# Side-chain changes in a minibinder against YgfB

The target is the UPF0149 protein YgfB from Salmonella enteritidis PT4.

Target sequence: MSIQNEMPGYNEMNRFLNQQGAGLTPAEMHGLISGMICGGNNDSSWQPLLHDLTNEGLAFGHELAQALRKMHAATSDALEDDGFLFQLYLPEGDDVSVFDRADALAGWVNHFLLGLGVTQPKLDKVTGETGEAIDDLRNIAQLGYDESEDQEELEMSLEEIIEYVRVAALLCHDTFTRQQPTAPEVRKPTLH

Starting binder: QNDFYLDAFKRLYDYMKEFFDNTGPDEDQDKKKNYRKLLPIMIDFFKRKGDKEYEEKAIKLAAR

Every structure and every effect on binding here is computed, not measured.

## 1. R11N

Problem: The starting binder is the first baseline. Its R11, in helix 1, forms salt bridges with target E132 and D136. Is predicted binding stronger or weaker with R11N?

Solution: Much weaker. No reliable pose emerges, but short, neutral asparagine probably cannot replace arginine's attraction to the two acids.

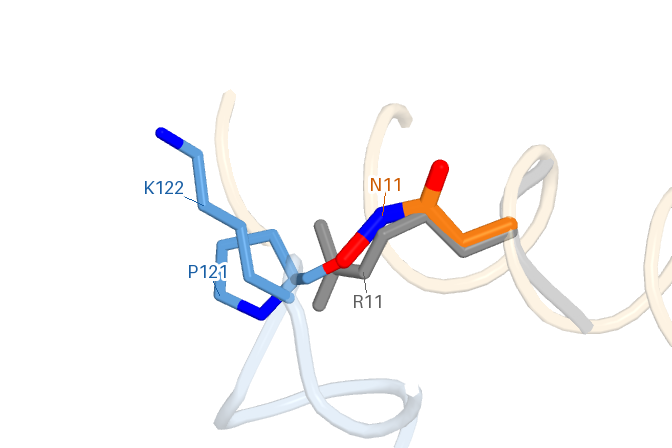
R11N near target P121 and K122, with the old binder overlaid on the new pose, the old side chain gray, the new orange and target residues blue. Throughout, dashed lines are the polar contacts of just the one model drawn; some don't hold up in repeat predictions, and the text doesn't count them.

## 2. Y5M+Y35W

Problem: Binder Y5 rests against target I140, I161 and Y164, while Y35, in helix 2, hydrogen-bonds to target E129. Is Y5M+Y35W predicted to be less sticky?

Solution: Yes, far less, and its placement is uncertain. Losing either the aromatic packing or the hydrogen-bonding hydroxyl could be responsible.

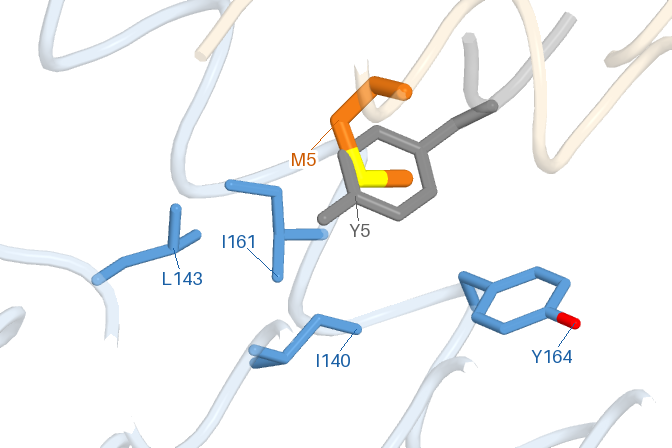
Y5M with target I140, L143, I161 and Y164.

## 3. L12M+Y15Q

Problem: Binder L12 touches target E129 and L171. Binder Y15 lies against target G128, E129 and E132, hydrogen-bonding to the last. Does L12M+Y15Q improve, impair or maintain modelled binding?

Solution: It greatly impairs predicted binding. No dependable contacts are available, though removing the broad tyrosine ring may contribute.

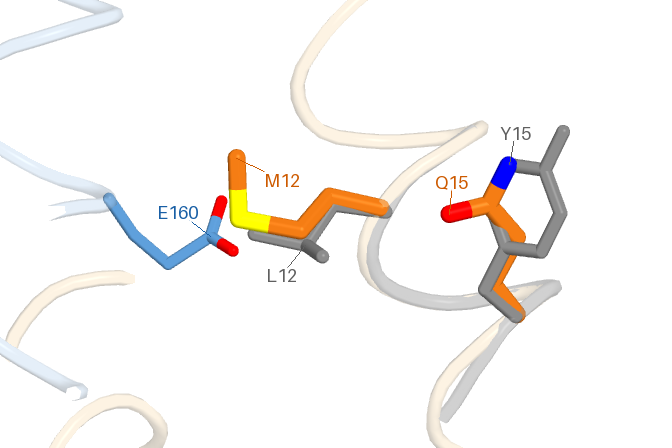
L12M+Y15Q near target E160, with the old binder overlaid on the new pose.

## 4. Y5P

Problem: Binder Y5 covers the target's hydrophobic patch of I140, I161 and Y164. Does Y5P lose predicted affinity?

Solution: Yes, predicted affinity falls, with no clear pose. Proline lacks both an aromatic ring and a backbone NH, so it may cost packing and disturb helix 1.

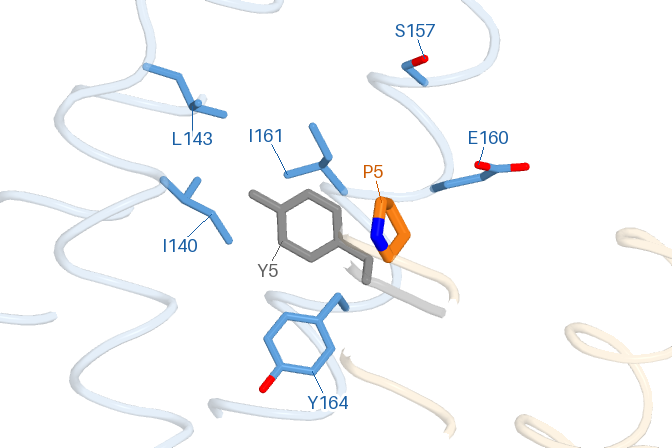
Y5P with target I140, E160, I161 and Y164.

## 5. Y35Q

Problem: Binder Y35 hydrogen-bonds to target E129. What does Y35Q do to computed binding?

Solution: It severely impairs predicted binding and leaves the pose unresolved. Glutamine can also hydrogen-bond, so tyrosine's reach and rigid shape probably matter.

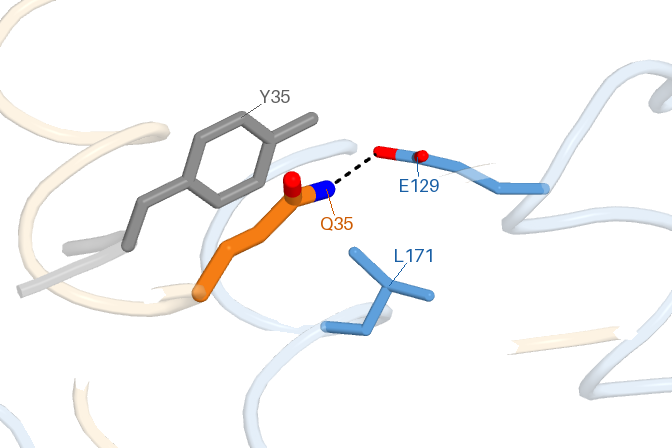
Y35Q with target E129 and L171.

## 6. Y5P+K37Q

Problem: Binder Y5 sits on the hydrophobic patch, while K37 touches target D82 and hydrogen-bonds to the backbone of target E80 and D81. Should we expect stronger or weaker binding from Y5P+K37Q?

Solution: Probably weaker, as modelled. Binder P5 meets target E160 instead, and Q37 keeps the D81 bond and touches target F84. Proline is a plausible cause, since it also hurts alone.

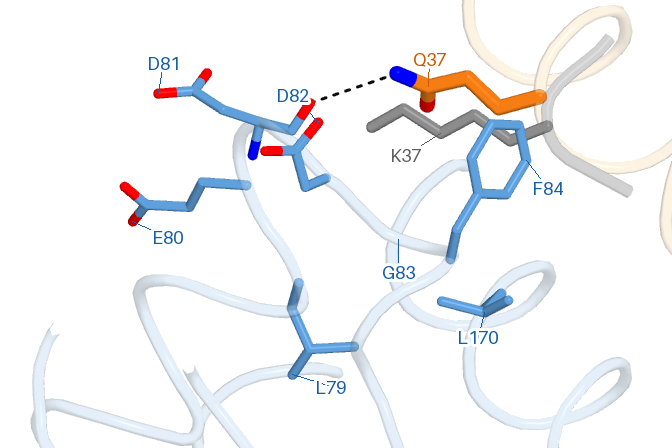
K37Q with target E80, D81, D82 and F84.

## 7. L38Y+R48H

Problem: In binder helix 2, L38 nestles against target V167, L170 and L171, and R48 grazes target E163. Does L38Y+R48H make the modelled binder less sticky?

Solution: No, it is predicted to be stickier and becomes the baseline. Binder Y38 keeps leucine's partners and adds hydrogen bonds to target D174 and the L170 backbone, while H48 hydrogen-bonds to target E160. Tyrosine seems suited to a greasy surface with a polar edge, though the two changes arrive together.

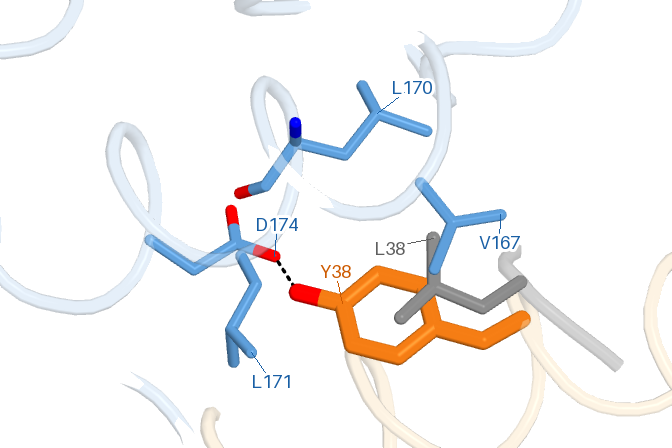
L38Y with target V167, L170, L171 and D174.

## 8. A8M+Y15H

Problem: Binder A8 touches target Y164, and Y15 contacts target G128, E129 and E132. Would you expect A8M+Y15H to improve, impair or maintain binding?

Solution: It sharply impairs predicted binding, without a trustworthy pose. Methionine and mostly neutral histidine may offer the nearby acids too little to make up for the lost tyrosine.

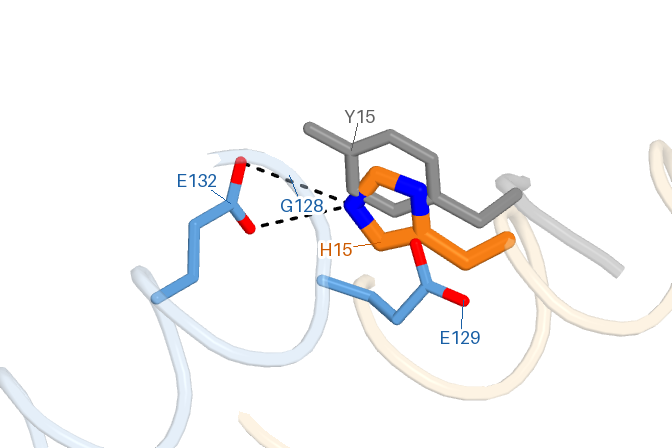
Y15H with target G128, E129 and E132.

## 9. A8R+Y15R

Problem: Binder A8 still meets target Y164, and Y15 still hydrogen-bonds to target E132. Does A8R+Y15R lose computed affinity?

Solution: No, predicted affinity rises greatly, making this the baseline. Binder R8 lies against target Y164 and forms salt bridges with E132 and D136, while binder R15 pairs with target E129. Binder R11 and K31 give up their bridges to D136 and E129, respectively. Long, positive side chains appear to suit this acidic stretch, though neither change can be credited alone.

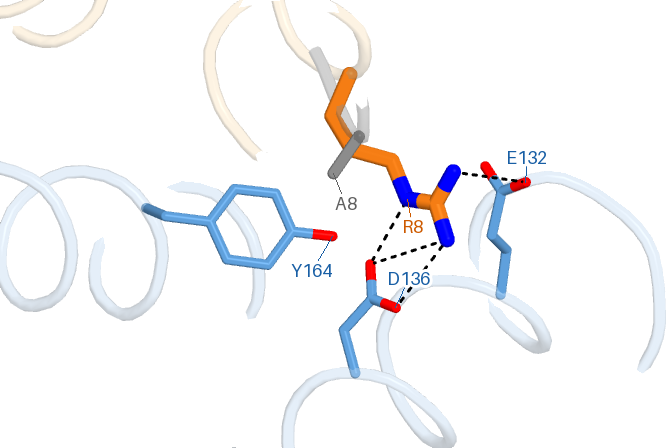
A8R with target E132, D136 and Y164.

## 10. K37N

Problem: Binder K37 now forms a salt bridge with target D174, hydrogen-bonds to the L79 backbone and touches D81, D82 and L170. How does K37N affect modelled binding?

Solution: Predicted binding is about unchanged, and the baseline keeps lysine. Binder N37 bonds to the backbone of target G83, and binder Q1 gains hydrogen bonds to target E153 and S157, possibly offsetting the lost bridge.

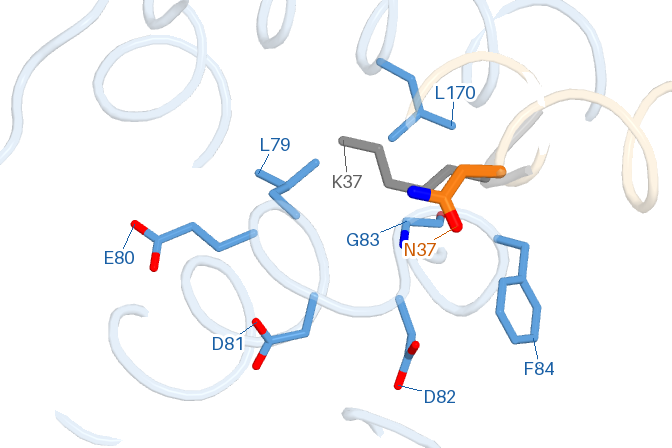
K37N with target L79, D81, D82, G83 and L170.

## 11. F9M+M42V

Problem: Binder F9 presses on target Y164 and V167, and binder M42 just brushes V167. Which word fits the predicted binding of F9M+M42V, stronger or weaker?

Solution: Weaker, by a wide margin. M9 keeps both partners, V42 makes no lasting contact, and binder R8 loses its bridge to target E132. Methionine may fit less snugly than a flat ring, or valine may unsettle helix 2.

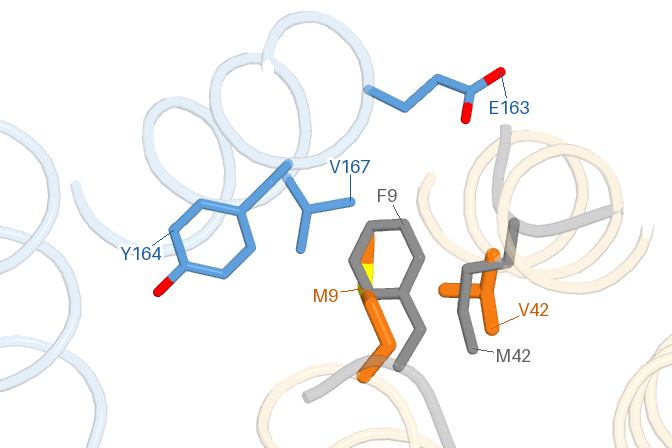
F9M+M42V with target E163, Y164 and V167.

## 12. R36Y+K37N

Problem: Binder R36 skims target D82, while K37 reaches the same loop and target D174. Is R36Y+K37N expected to be less sticky?

Solution: Yes, much less, with no settled pose. K37N alone is about neutral, which points to R36Y or the combination. The faint contact of R36 does not explain the drop.

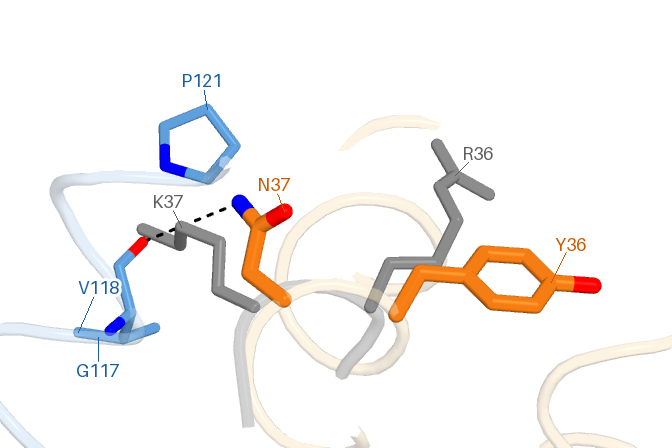
R36Y+K37N near target G117, V118 and P121, with the old binder overlaid on the new pose.

## 13. H48R

Problem: In this baseline, binder H48 hydrogen-bonds to target E163. Does H48R improve, impair or maintain computed binding?

Solution: It improves predicted binding and joins the baseline. The restored arginine touches target E159 and forms a salt bridge with E163, so a full positive charge likely helps. This also suggests that L38Y drives the gain in design 7.

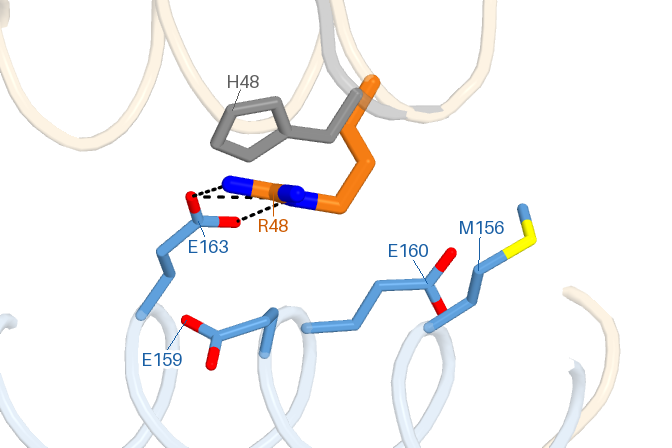
H48R with target M156, E159, E160 and E163.

## 14. R8Y+F9D

Problem: Binder R8 bridges target E132 and D136, and F9 rests on target Y164 and V167. Does R8Y+F9D lose modelled affinity?

Solution: Yes, the predicted loss is large, and the binder shifts. Y8 hydrogen-bonds to target D136 and N139, while D9 lands near target E160, another acid. Lost salt bridges, lost hydrophobic packing and repulsion could all contribute.

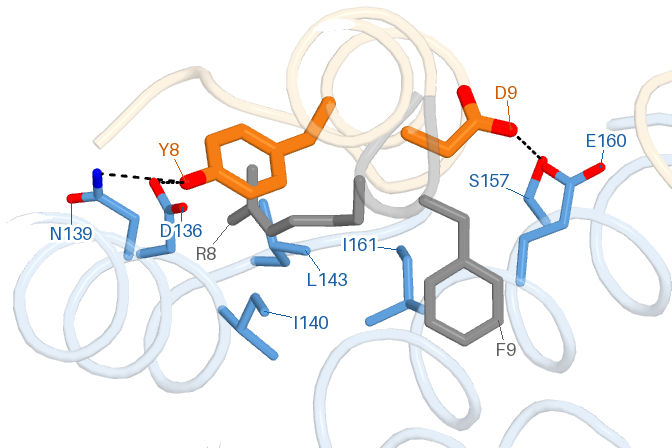
R8Y+F9D near target D136, N139, S157 and E160, with the old binder overlaid on the new pose.

## 15. L12N+D44Y

Problem: Binder L12 now only grazes target E129 and V167, as binder D44 does target E163. What does L12N+D44Y do to computed binding?

Solution: It badly impairs predicted binding, and the binder cannot be placed reliably. Such slight contacts do not account for this, though leucine may support the binder's own fold.

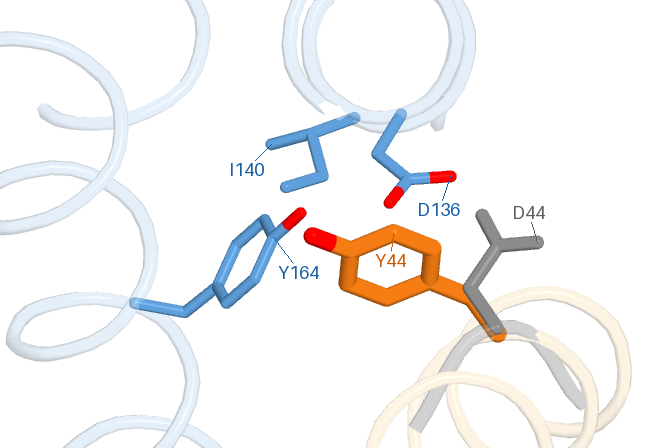
D44Y near target D136, I140 and Y164, with the old binder overlaid on the new pose.

## 16. N34F+Y38I

Problem: Binder N34 touches target D174. Binder Y38 hydrogen-bonds to that acid and covers target V167, L170 and L171. Is modelled binding stronger or weaker with N34F+Y38I?

Solution: Weaker. F34 reaches target L170, L171 and D174, but I38 retains only L170. The added ring apparently cannot make up for tyrosine's packing and hydroxyl.

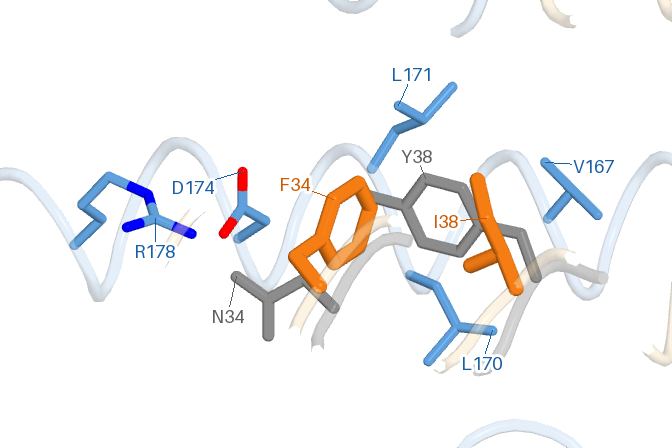
N34F+Y38I with target V167, L170, L171 and D174.

## 17. N34F+K49N

Problem: Binder N34 sits against target D174, and K49 forms a salt bridge with target E160. Is N34F+K49N predicted to be less sticky?

Solution: Yes, far less, with no convincing pose. The missing charge, a bulky ring beside D174, or both may be responsible.

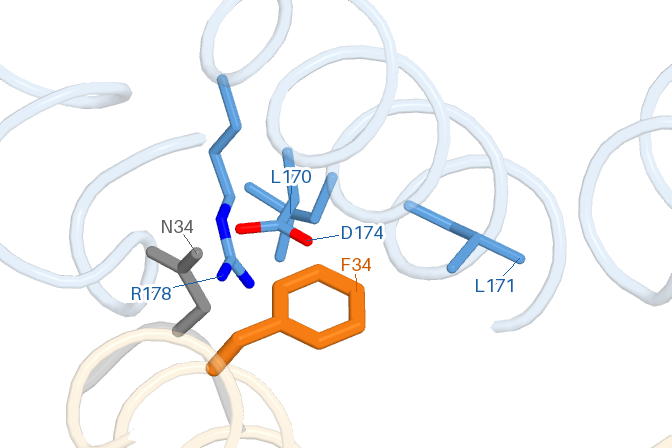
N34F with target L170, L171, D174 and R178.

## 18. Y5V+K33R

Problem: Binder Y5 spans target I140, I161 and Y164, and K33 hydrogen-bonds to the backbone of target E80. Would you expect Y5V+K33R to improve, impair or maintain binding?

Solution: It greatly impairs predicted binding. V5 touches target E160, I161 and Y164 but misses I140, and R33 finds no consistent partner. Valine may be too small for the patch, though the changes are not separated.

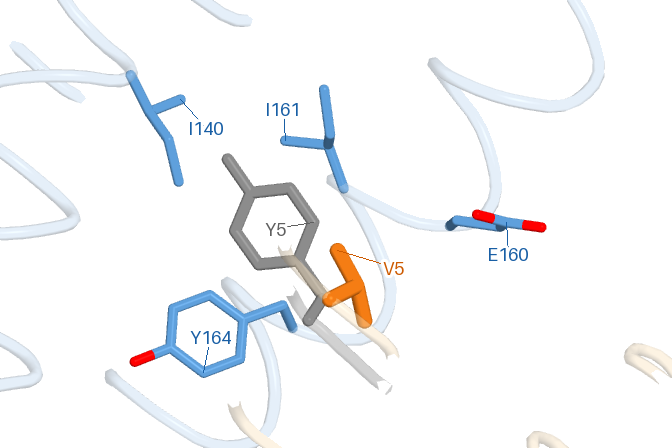
Y5V with target I140, E160, I161 and Y164.

## What YgfB wants from a binder

Design 13 is the overall best, with far stronger predicted binding than the start. Its net changes are A8R+Y15R+L38Y.

Final binder: QNDFYLDRFKRLYDRMKEFFDNTGPDEDQDKKKNYRKYLPIMIDFFKRKGDKEYEEKAIKLAAR

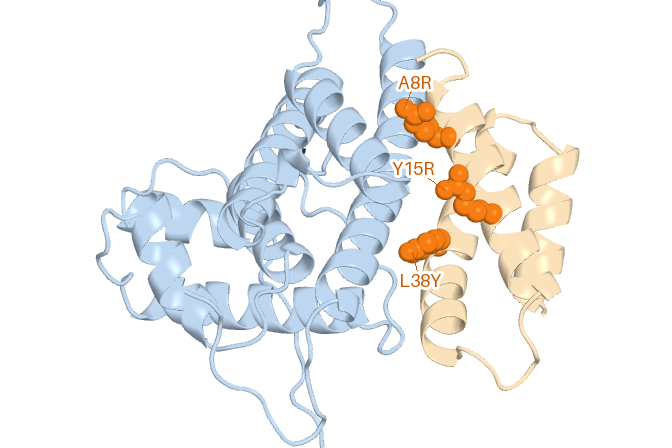
The final complex, with the target pale blue, the binder pale orange and side chains that differ from the start as orange spheres.

The predictions favor long, positive side chains facing two acidic stretches. Binder R8, R11 and R15 engage the target's E129, E132 and D136 cluster, while binder R48 and K49 pair with target E163 and E160.

They also favor aromatic rings on the hydrophobic surface: binder Y5 and F9 around target Y164, and binder Y38 across target V167, L170 and L171, with its hydroxyl reaching D174. Binder I41 and F45 extend the packing along that target helix. Binder Y35 is worth keeping, whereas position 37 accepts asparagine as a lone change.

The predictions disfavor proline at position 5 and, often on the evidence of paired changes, replacing the rings at 5, 9, 35 and 38, removing positive charges from those acidic stretches, or placing phenylalanine at 34. Even positions that hardly contact the target, such as 12, 36 and 44, call for care.